# Fitting a minibinder to a MarR family regulator

The surface we are looking at is mostly helical, with aromatic and aliphatic side chains set among arginines and a loop that carries a glutamate. It belongs to our target, the MarR family transcriptional regulator for hemolysin from Fluviicoccus, and a two-helix minibinder of 63 residues covers it.

Here is the target: MTYSIEEQFTLSVHQAAHSWRRALDRRLRDLGLGRSGWMTISVIARAESPLSQVEISTFIGVEGATMVTTLDRLEKAGLVQRVSHQVDRRIKLVSLTEEGMALYARLKQVADAAREDLLTGFGKEELAEATALLDRVRDIAERLR

And here is the starting binder: MTEEEAKELMREWLRLNRRKEEVSRALRRIGGDGPEARRLRALYDELEQEQDRIRARLIGHWF

Predicted starting complex, target first:
């Protein structure tokens, strides 16, 4: 049985993305964080301002109950702190502690190292050509919806 | 993409999110299915599509 080159390409994209994500997740779990935890820290770090729980949960795509549990664990670990919104006290804002910012820097280092490990041995021209191809596929898919 | 560019995209995502909430509030005040309601729904969809594009870029940058 022979798959077309189009079918083979599609399978390869899916399998490569899946395996890359698993390799990264494994390394980040070794730091003691689940996906919701490290995504939460990353979102707040990039916002450079306190965020509401709803803003965070909307971005990372988790239910409110999951967001509460995640934030409780992060606060107990000393990585985030909660404050009341000065105008509307019903709004709870979340910011990173100094320890949370330090952990974000370490998360970036782990992710960068994982990417380097996965891509060692590939040429820059090879990666550039593959990137251009994948970008074209992404652009077409976004237009077709 | 640089870390500074990612921070700029995150700010834009948050700005769009606030605009979506404003549009939702306006839709609730107007009610019904008139021309203004249809225009606001279209605007909401456009804002959501741009948010989705930004989110995908930001998540991809983490890898």
């Amino acid at each position: 049985m022979t798959y077309s080159i189009e079918e083979q390409f599609t399978l390869s994209v899916h399998q490569a993305a899946h395996s890359w994500r698993r390799a990264l997740d494994r390394r980040l779990r070794d730091l003691g964080l689940g996906r919701s935890g490290w995504m939460t820290i990353s979102v707040i770090a990039r916002a450079e301002s306190p965020l509401s729980q709803v803003e965070i949960s909307t971005f990372i795509g988790v239910e409110g109950a999951t967001m509460v549990t995640t934030l409780d664990r992060l606060e107990k670990a000393g990585l985030v702190q909660r404050v009341s919104h000065q105008v509307d006290r019903r709004i709870k804002l979340v910011s990173l502690t100094e320890e949370g910012m330090a952990l974000y820097a370490r998360l970036k280092q782990v992710a960068d190292a994982a990417r380097e490990d996965l891509l060692t041995g590939f040429g820059k021209e090879e990666l550039a050509e593959a990137t251009a191809l994948l970008d074209r596929v992404r652009d077409i898919a976004e237009r077709l919806r | 993409m640089t870390e500074e560019e990612a921070k700029e995209l995150m700010r834009e995502w948050l700005r769009l999110n606030r605009r979506k909430e404003e549009v939702s509030r306006a839709l609730r005040r107007i009610g019904g299915d008139g021309p203004e309601a249809r225009r606001l729904r279209a605007l909401y969809d456009e804002l959501e599509q741009e948010q989705d594009r930004i989110r995908a870029r930001l998540i991809g940058h983490w890898f």

Every structure we discuss, and every gain, loss or tie, is a computed estimate rather than a measurement. We compare each variant with the parent sequence, meaning the best design so far, and carry its substitutions forward only if it improves on that parent.

## 1. W13E

With W13E, interaction with the target is predicted to be strongly disfavoured. In the parent sequence, Trp13 on the binder's first helix rests against target Thr58 and Phe59. The variant cannot be placed reliably, so we have no new contacts to read, but a small, charged glutamate is probably a poor replacement for a broad ring.

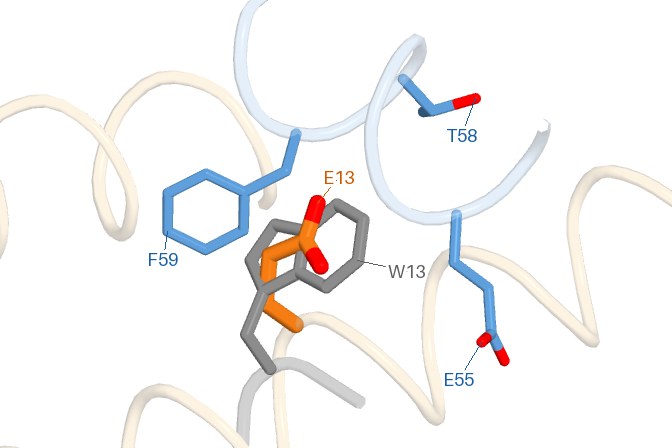
W13E beside target Glu55, Thr58 and Phe59, with the old side chain gray, the new one orange and the target's residues blue. Dashes in these pictures mark polar contacts in a single prediction; the discussion ignores those that don't recur across predictions.

## 2. E3I and K7N

After E3I and K7N, predicted affinity is much lower. On the first helix, binder Glu3 hydrogen-bonds to target Tyr104 and pairs with Lys108, while binder Lys7 pairs with target Glu48. Their uncharged replacements only graze the target, and binder Ala6 and Met10 lose contacts too. The missing salt bridges may be responsible, though we cannot separate the two substitutions.

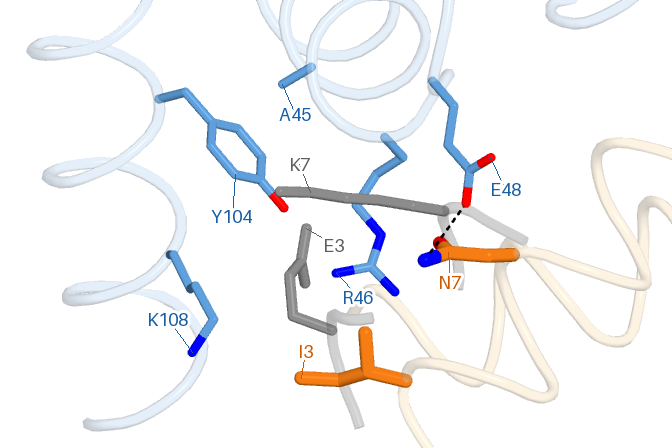
E3I and K7N with target Arg46, Glu48, Tyr104 and Lys108.

## 3. R55E

Under R55E, the computed affinity moves downward. Arg55, on the binder's second helix, donates hydrogen bonds to the backbone of target Phe59 and Ile60. Glutamate still touches that phenylalanine but has no hydrogen to offer a carbonyl. This loss seems to outweigh the contacts that binder Trp62 gains.

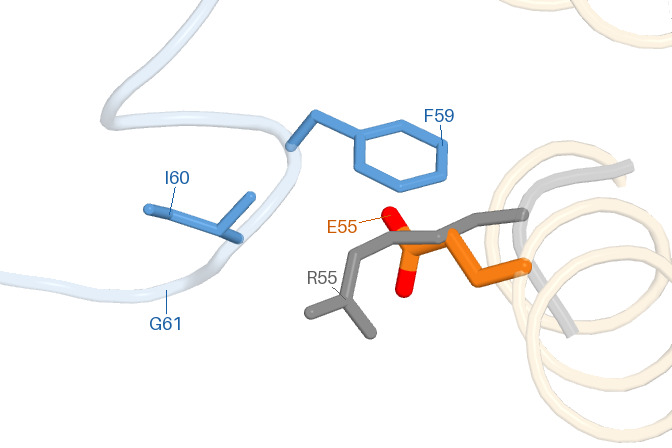
R55E next to target Phe59, Ile60 and Gly61.

## 4. R11P and Q49R

With R11P and Q49R, binding is expected to be disfavoured. Binder Arg11 gives up its salt bridge to target Glu48, and proline may also strain the first helix. On the second helix, the new Arg49 loses glutamine's contact with target Arg145, perhaps because like charges repel. Either substitution could account for the drop.

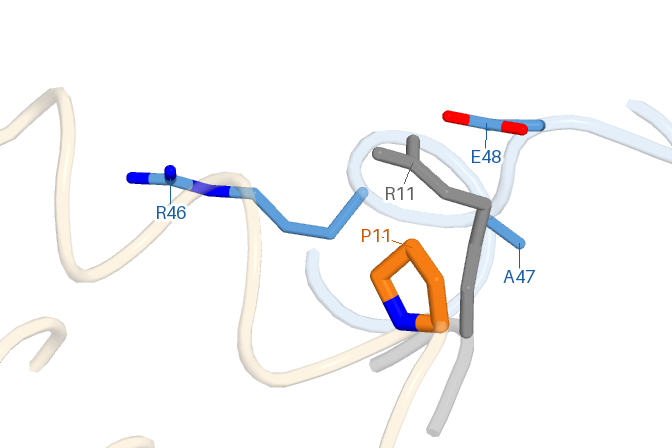
R11P near target Arg46, Ala47 and Glu48.

## 5. E3W and F63M

After E3W and F63M, modelled affinity is far lower. Binder Trp3 touches target Ala45 and Tyr104 but makes neither of glutamate's polar links. At the binder's tail, Phe63 lies against target Trp20, Arg21 and Leu24; methionine keeps only Arg21 among these, although the backbone hydrogen bond to target Arg115 survives. Both ends plausibly contribute.

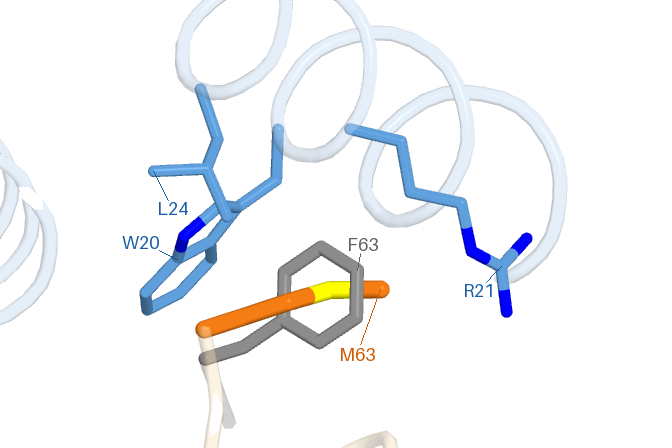
F63M against target Trp20, Arg21 and Leu24.

## 6. K7M, R18I, R55S and I59F

Under K7M, R18I, R55S and I59F, predicted affinity falls sharply, and no dependable complex emerges. In the parent sequence, binder Lys7 pairs with target Glu48, binder Arg55 bonds to the target backbone, and binder Ile59 touches target Met39; binder Arg18 has no regular partner. With both helices altered, we cannot assign the loss.

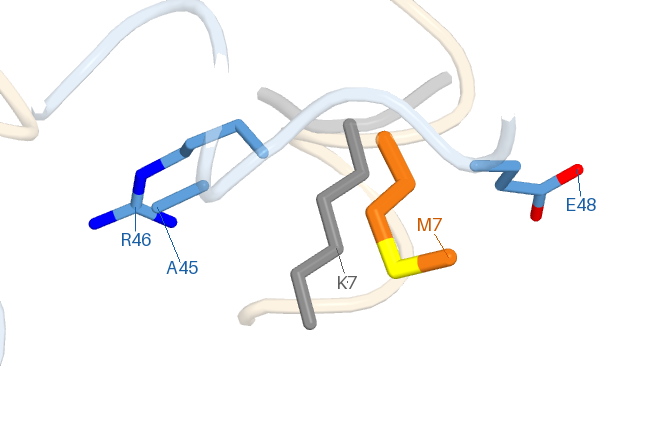
K7M with target Ala45, Arg46 and Glu48.

## 7. Q49D

With Q49D, the modelled interaction is essentially unaffected. Aspartate on the second helix keeps the contact with target Arg145 and adds a salt bridge to it. Meanwhile, binder Lys7 loses touch with target Arg46, and binder Phe63 with target Arg21. These changes may cancel, so a new charge pair does not guarantee a gain.

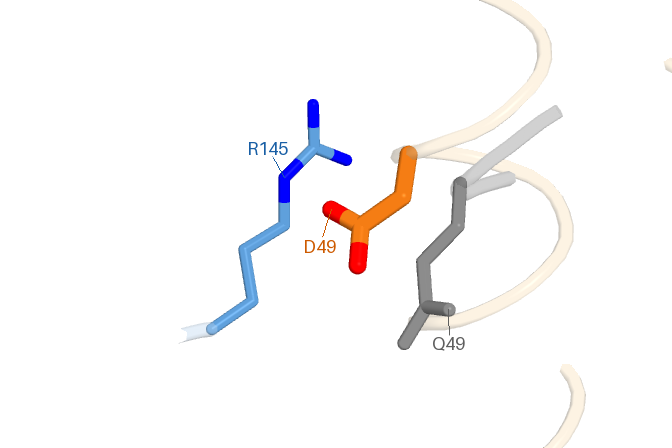
Q49D beside target Arg145.

## 8. L14K

After L14K, computed affinity is much lower. Leu14, on the binder's first helix, sits against target Leu51 and Glu55. Lysine keeps the former, leaves the latter and hydrogen-bonds to target Ser49, while binder Lys7 loses its salt bridge. Perhaps the new bond cannot repay the cost of putting a charge against a nonpolar neighbour.

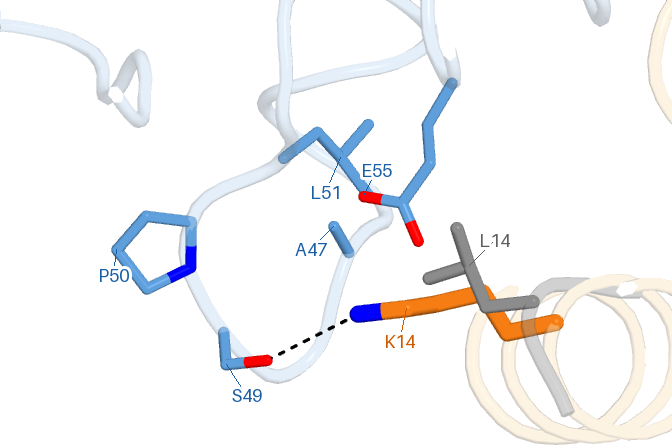
L14K among target Ser49, Leu51 and Glu55.

## 9. Q51M

Under Q51M, the predicted affinity moves upward, and this variant becomes the parent sequence. Neither glutamine nor methionine at this second-helix position makes a lasting contact with the target, so the contacts do not explain the gain.

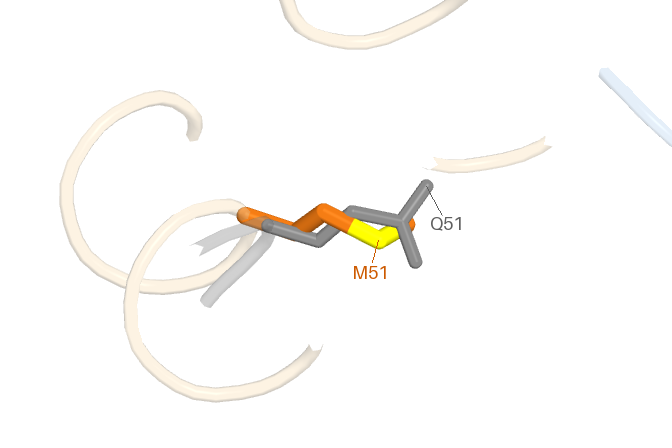
Q51M, with no target residue near enough to be drawn.

## 10. L58W

With L58W, interaction with the target is predicted to be disfavoured. Leu58, on the binder's second helix, touches target Arg46 and Phe59, and its backbone hydrogen-bonds to that arginine. Tryptophan additionally reaches target Ser42 and Val43, but the hydrogen bond goes, as do binder Lys7's salt bridge and binder Met10's contact with target Arg46. The larger ring may crowd its neighbours.

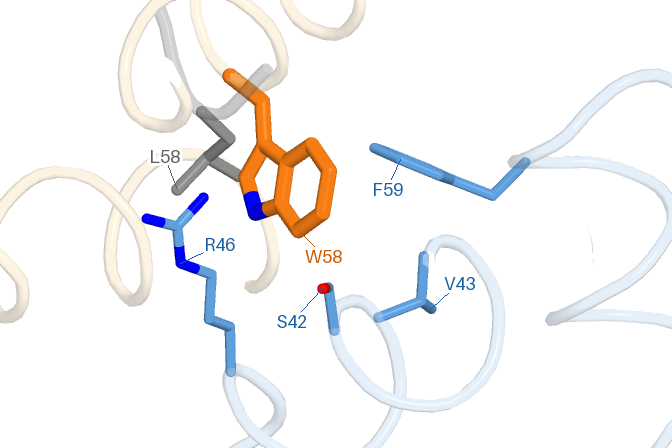
L58W with target Ser42, Val43, Arg46 and Phe59.

## 11. L14Y, R18I, R55I and F63P

After L14Y, R18I, R55I and F63P, expected affinity is far lower, and the binder's placement is uncertain. The outgoing side chains touch several target regions, including Leu51, Phe59 and the patch around Trp20. Proline probably cannot cover that patch as phenylalanine does, but nothing here isolates its effect.

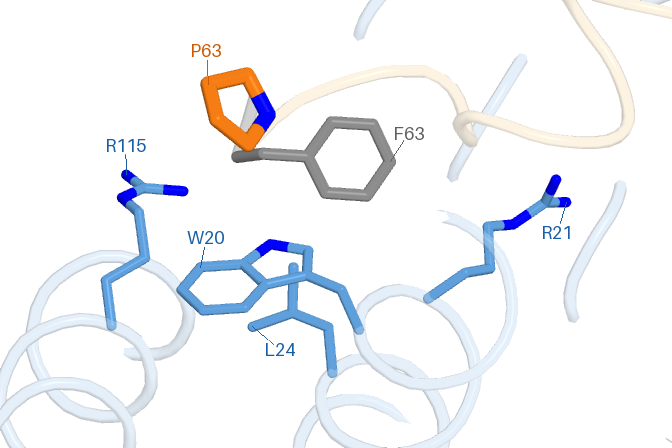
F63P near target Trp20, Arg21, Leu24 and Arg115.

## 12. W62L and F63Y

Under W62L and F63Y, modelled affinity rises, and both substitutions join Q51M in the parent sequence. At the end of the second helix, binder Leu62 keeps target Trp38, Ser42 and Arg46 but releases Met39 and Val43. Binder Tyr63 trades target Trp20 for Trp38 and retains the tail's other contacts. A smaller neighbour might let the terminal ring settle better, though we can credit only the pair.

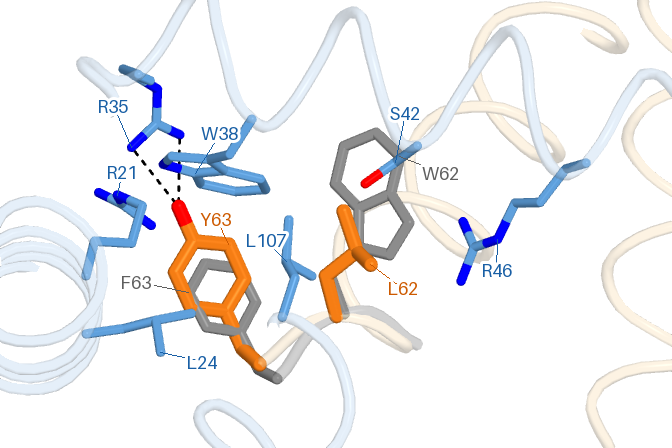
W62L and F63Y with target Arg21, Leu24, Trp38, Ser42 and Arg46.

## 13. L14R

With L14R, predicted binding is about the same, so leucine stays. Arginine still touches target Leu51, hydrogen-bonds to Ser49 and the backbone of Pro50, and forms a salt bridge with Glu55. However, binder Arg18, which pairs with that glutamate in this parent, loses its bridge, as does binder Lys7. The richer bonding may explain why arginine is tolerated where lysine is not, although the parents differ.

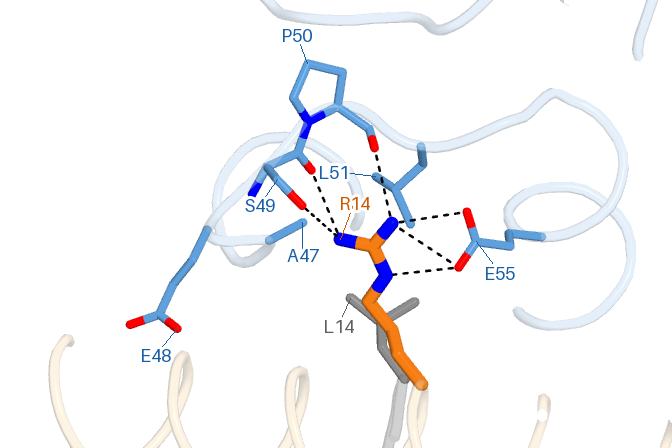
L14R among target Ser49, Pro50, Leu51 and Glu55.

## 14. E3Q, K7D, R55M and L62F

After E3Q, K7D, R55M and L62F, computed affinity is much lower. Binder Gln3 leaves target Tyr104 and Lys108, binder Asp7 pairs with target Arg46 instead of Glu48, and binder Met55 lacks arginine's bonds to the target backbone. Binder Phe62 meets target Arg46 and Phe59, away from Trp38. Hydrogen bonds to target Arg46 also vanish, suggesting that the whole binder shifts.

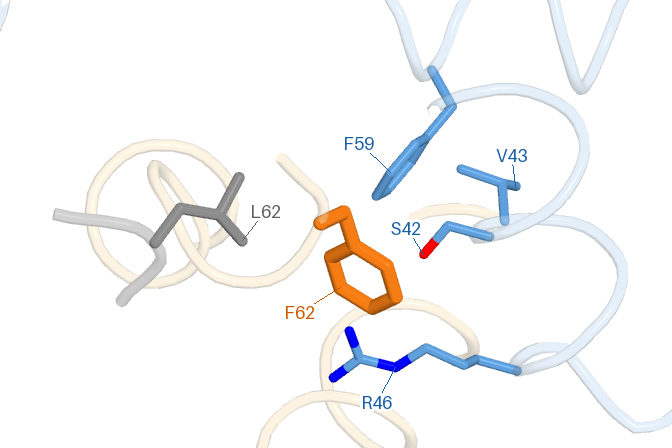
L62F with target Ser42, Val43, Arg46 and Phe59, the old binder superimposed on the new pose.

## 15. W13Y and R18H

Under W13Y and R18H, the expected affinity moves downward. On the first helix, binder Tyr13 keeps target Phe59 but no longer reaches Thr58, and binder His18 loses arginine's salt bridge with target Glu55. Shorter reach at either position, or the loss of charge, could be the cause.

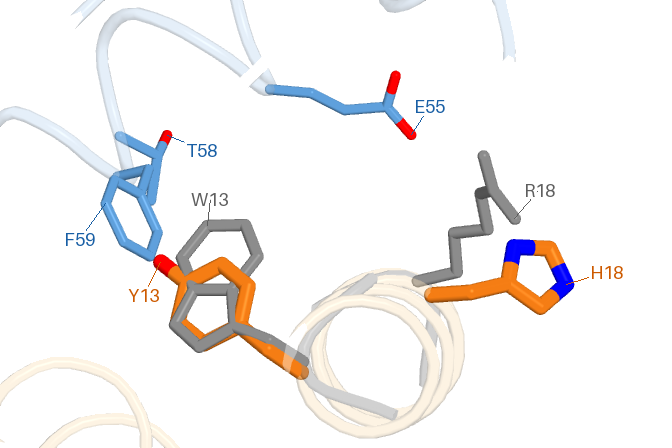
W13Y and R18H beside target Glu55, Thr58 and Phe59.

## 16. E4A, E8A, H61S and L62F

With E4A, E8A, H61S and L62F, interaction with the target is predicted to be favoured, and all four enter the parent sequence. Binder Phe62 keeps leucine's partners and adds target Tyr104, Leu107 and Ala111. Binder Ser61 preserves histidine's hydrogen bond to target Arg46, and both new residues bond through their backbones to target Arg115. Binder positions 4 and 8 have no consistent target contact before or after, while binder Lys7 and Arg18 lose their salt bridges.

The closer fit at the helix end is a plausible explanation, but it is not isolated. Notice that L62F also appears in variant 14, where different accompanying substitutions leave the ring with different partners.

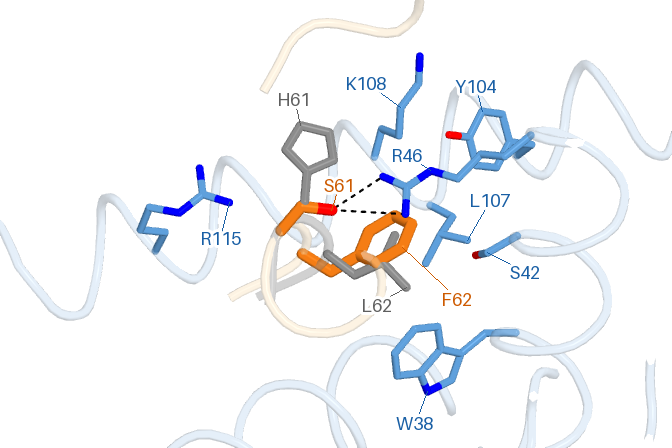
H61S and L62F with target Trp38, Arg46, Tyr104, Leu107 and Arg115.

## 17. K7Q

After K7Q, predicted affinity is about the same, and lysine stays. Binder Lys7 already lacks its salt bridge in this parent and simply leans on target Arg46. Glutamine does likewise, which suggests that the charge is dispensable here.

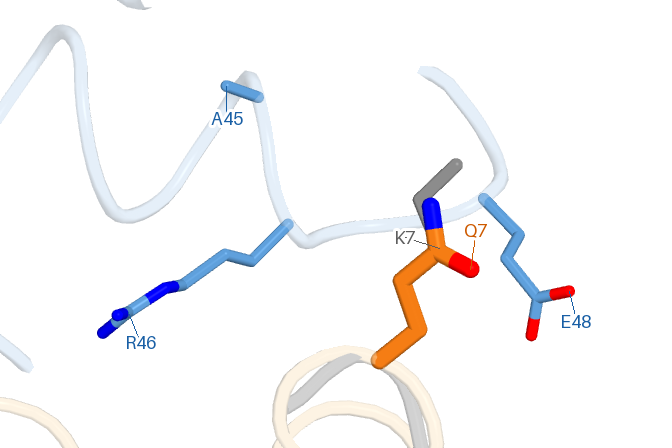
K7Q near target Ala45, Arg46 and Glu48.

## 18. E3K and F62R

Under E3K and F62R, modelled affinity drops steeply. Binder Lys3 loses target Tyr104 and Lys108, and binder Arg62 retains only target Trp38. The backbone bonds from binder positions 61 and 62 to target Arg115 disappear, although binder Lys7 gains bonds to the target backbone. Both substitutions bring positive charge toward basic target residues, so repulsion may compound the lost packing.

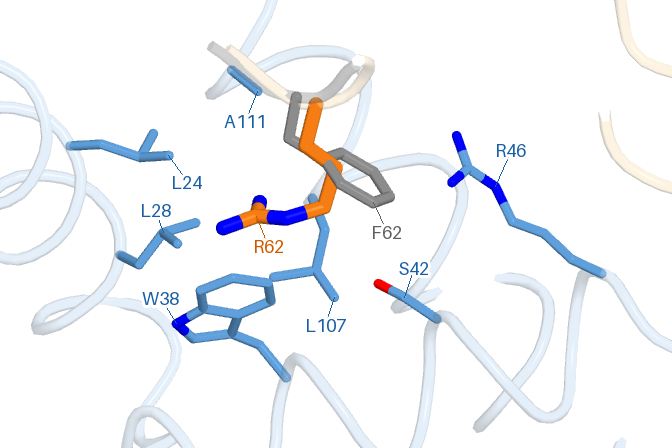
F62R with target Trp38, Ser42, Arg46, Leu107 and Ala111.

## What this target wants from a binder

The best design is variant 16, which carries E4A, E8A, Q51M, H61S, W62F and F63Y relative to the start and is predicted to bind far better.

Its sequence is: MTEAEAKALMREWLRLNRRKEEVSRALRRIGGDGPEARRLRALYDELEQEMDRIRARLIGSFY

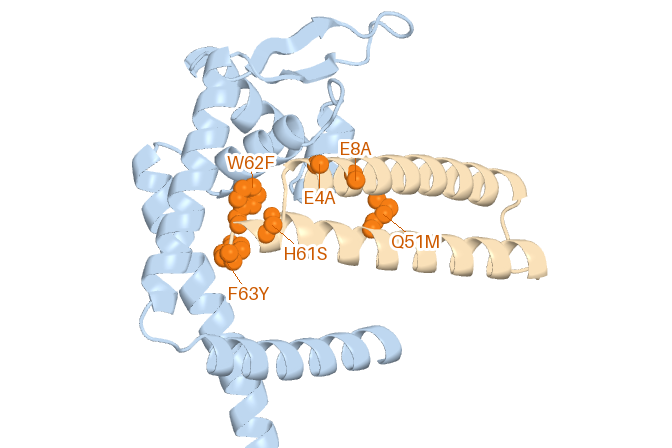
The whole final complex, with the target pale blue, the binder pale orange and the side chains that differ from the start as orange spheres.

On the binder's first helix, the predictions favour glutamate at position 3 facing target Tyr104 and Lys108, tryptophan at 13 over target Thr58 and Phe59, and leucine at 14 against target Leu51, with arginine tolerated there. Binder Met10 and Arg11 supply further packing and a salt bridge, though neither is tested alone.

On the second helix, they favour arginine at 55 for hydrogen bonds to the target backbone, leucine at 58 beside target Arg46, and, for unexplained reasons, methionine at 51. The preferred ending, supported only in combination, is binder Ser61, Phe62 and Tyr63. Their backbones engage target Arg115, while the rings cover the target surface around Trp38 and Leu107, and around Trp20 and Leu24.

The predictions argue against glutamate at binder positions 13 or 55, lysine at 14 and tryptophan at 58. Less directly, they discourage replacing binder Glu3, introducing proline at 11 or 63, putting arginine at 62, or removing the terminal ring. Here, a new contact often comes at the cost of an existing one, so we have to read the whole interface.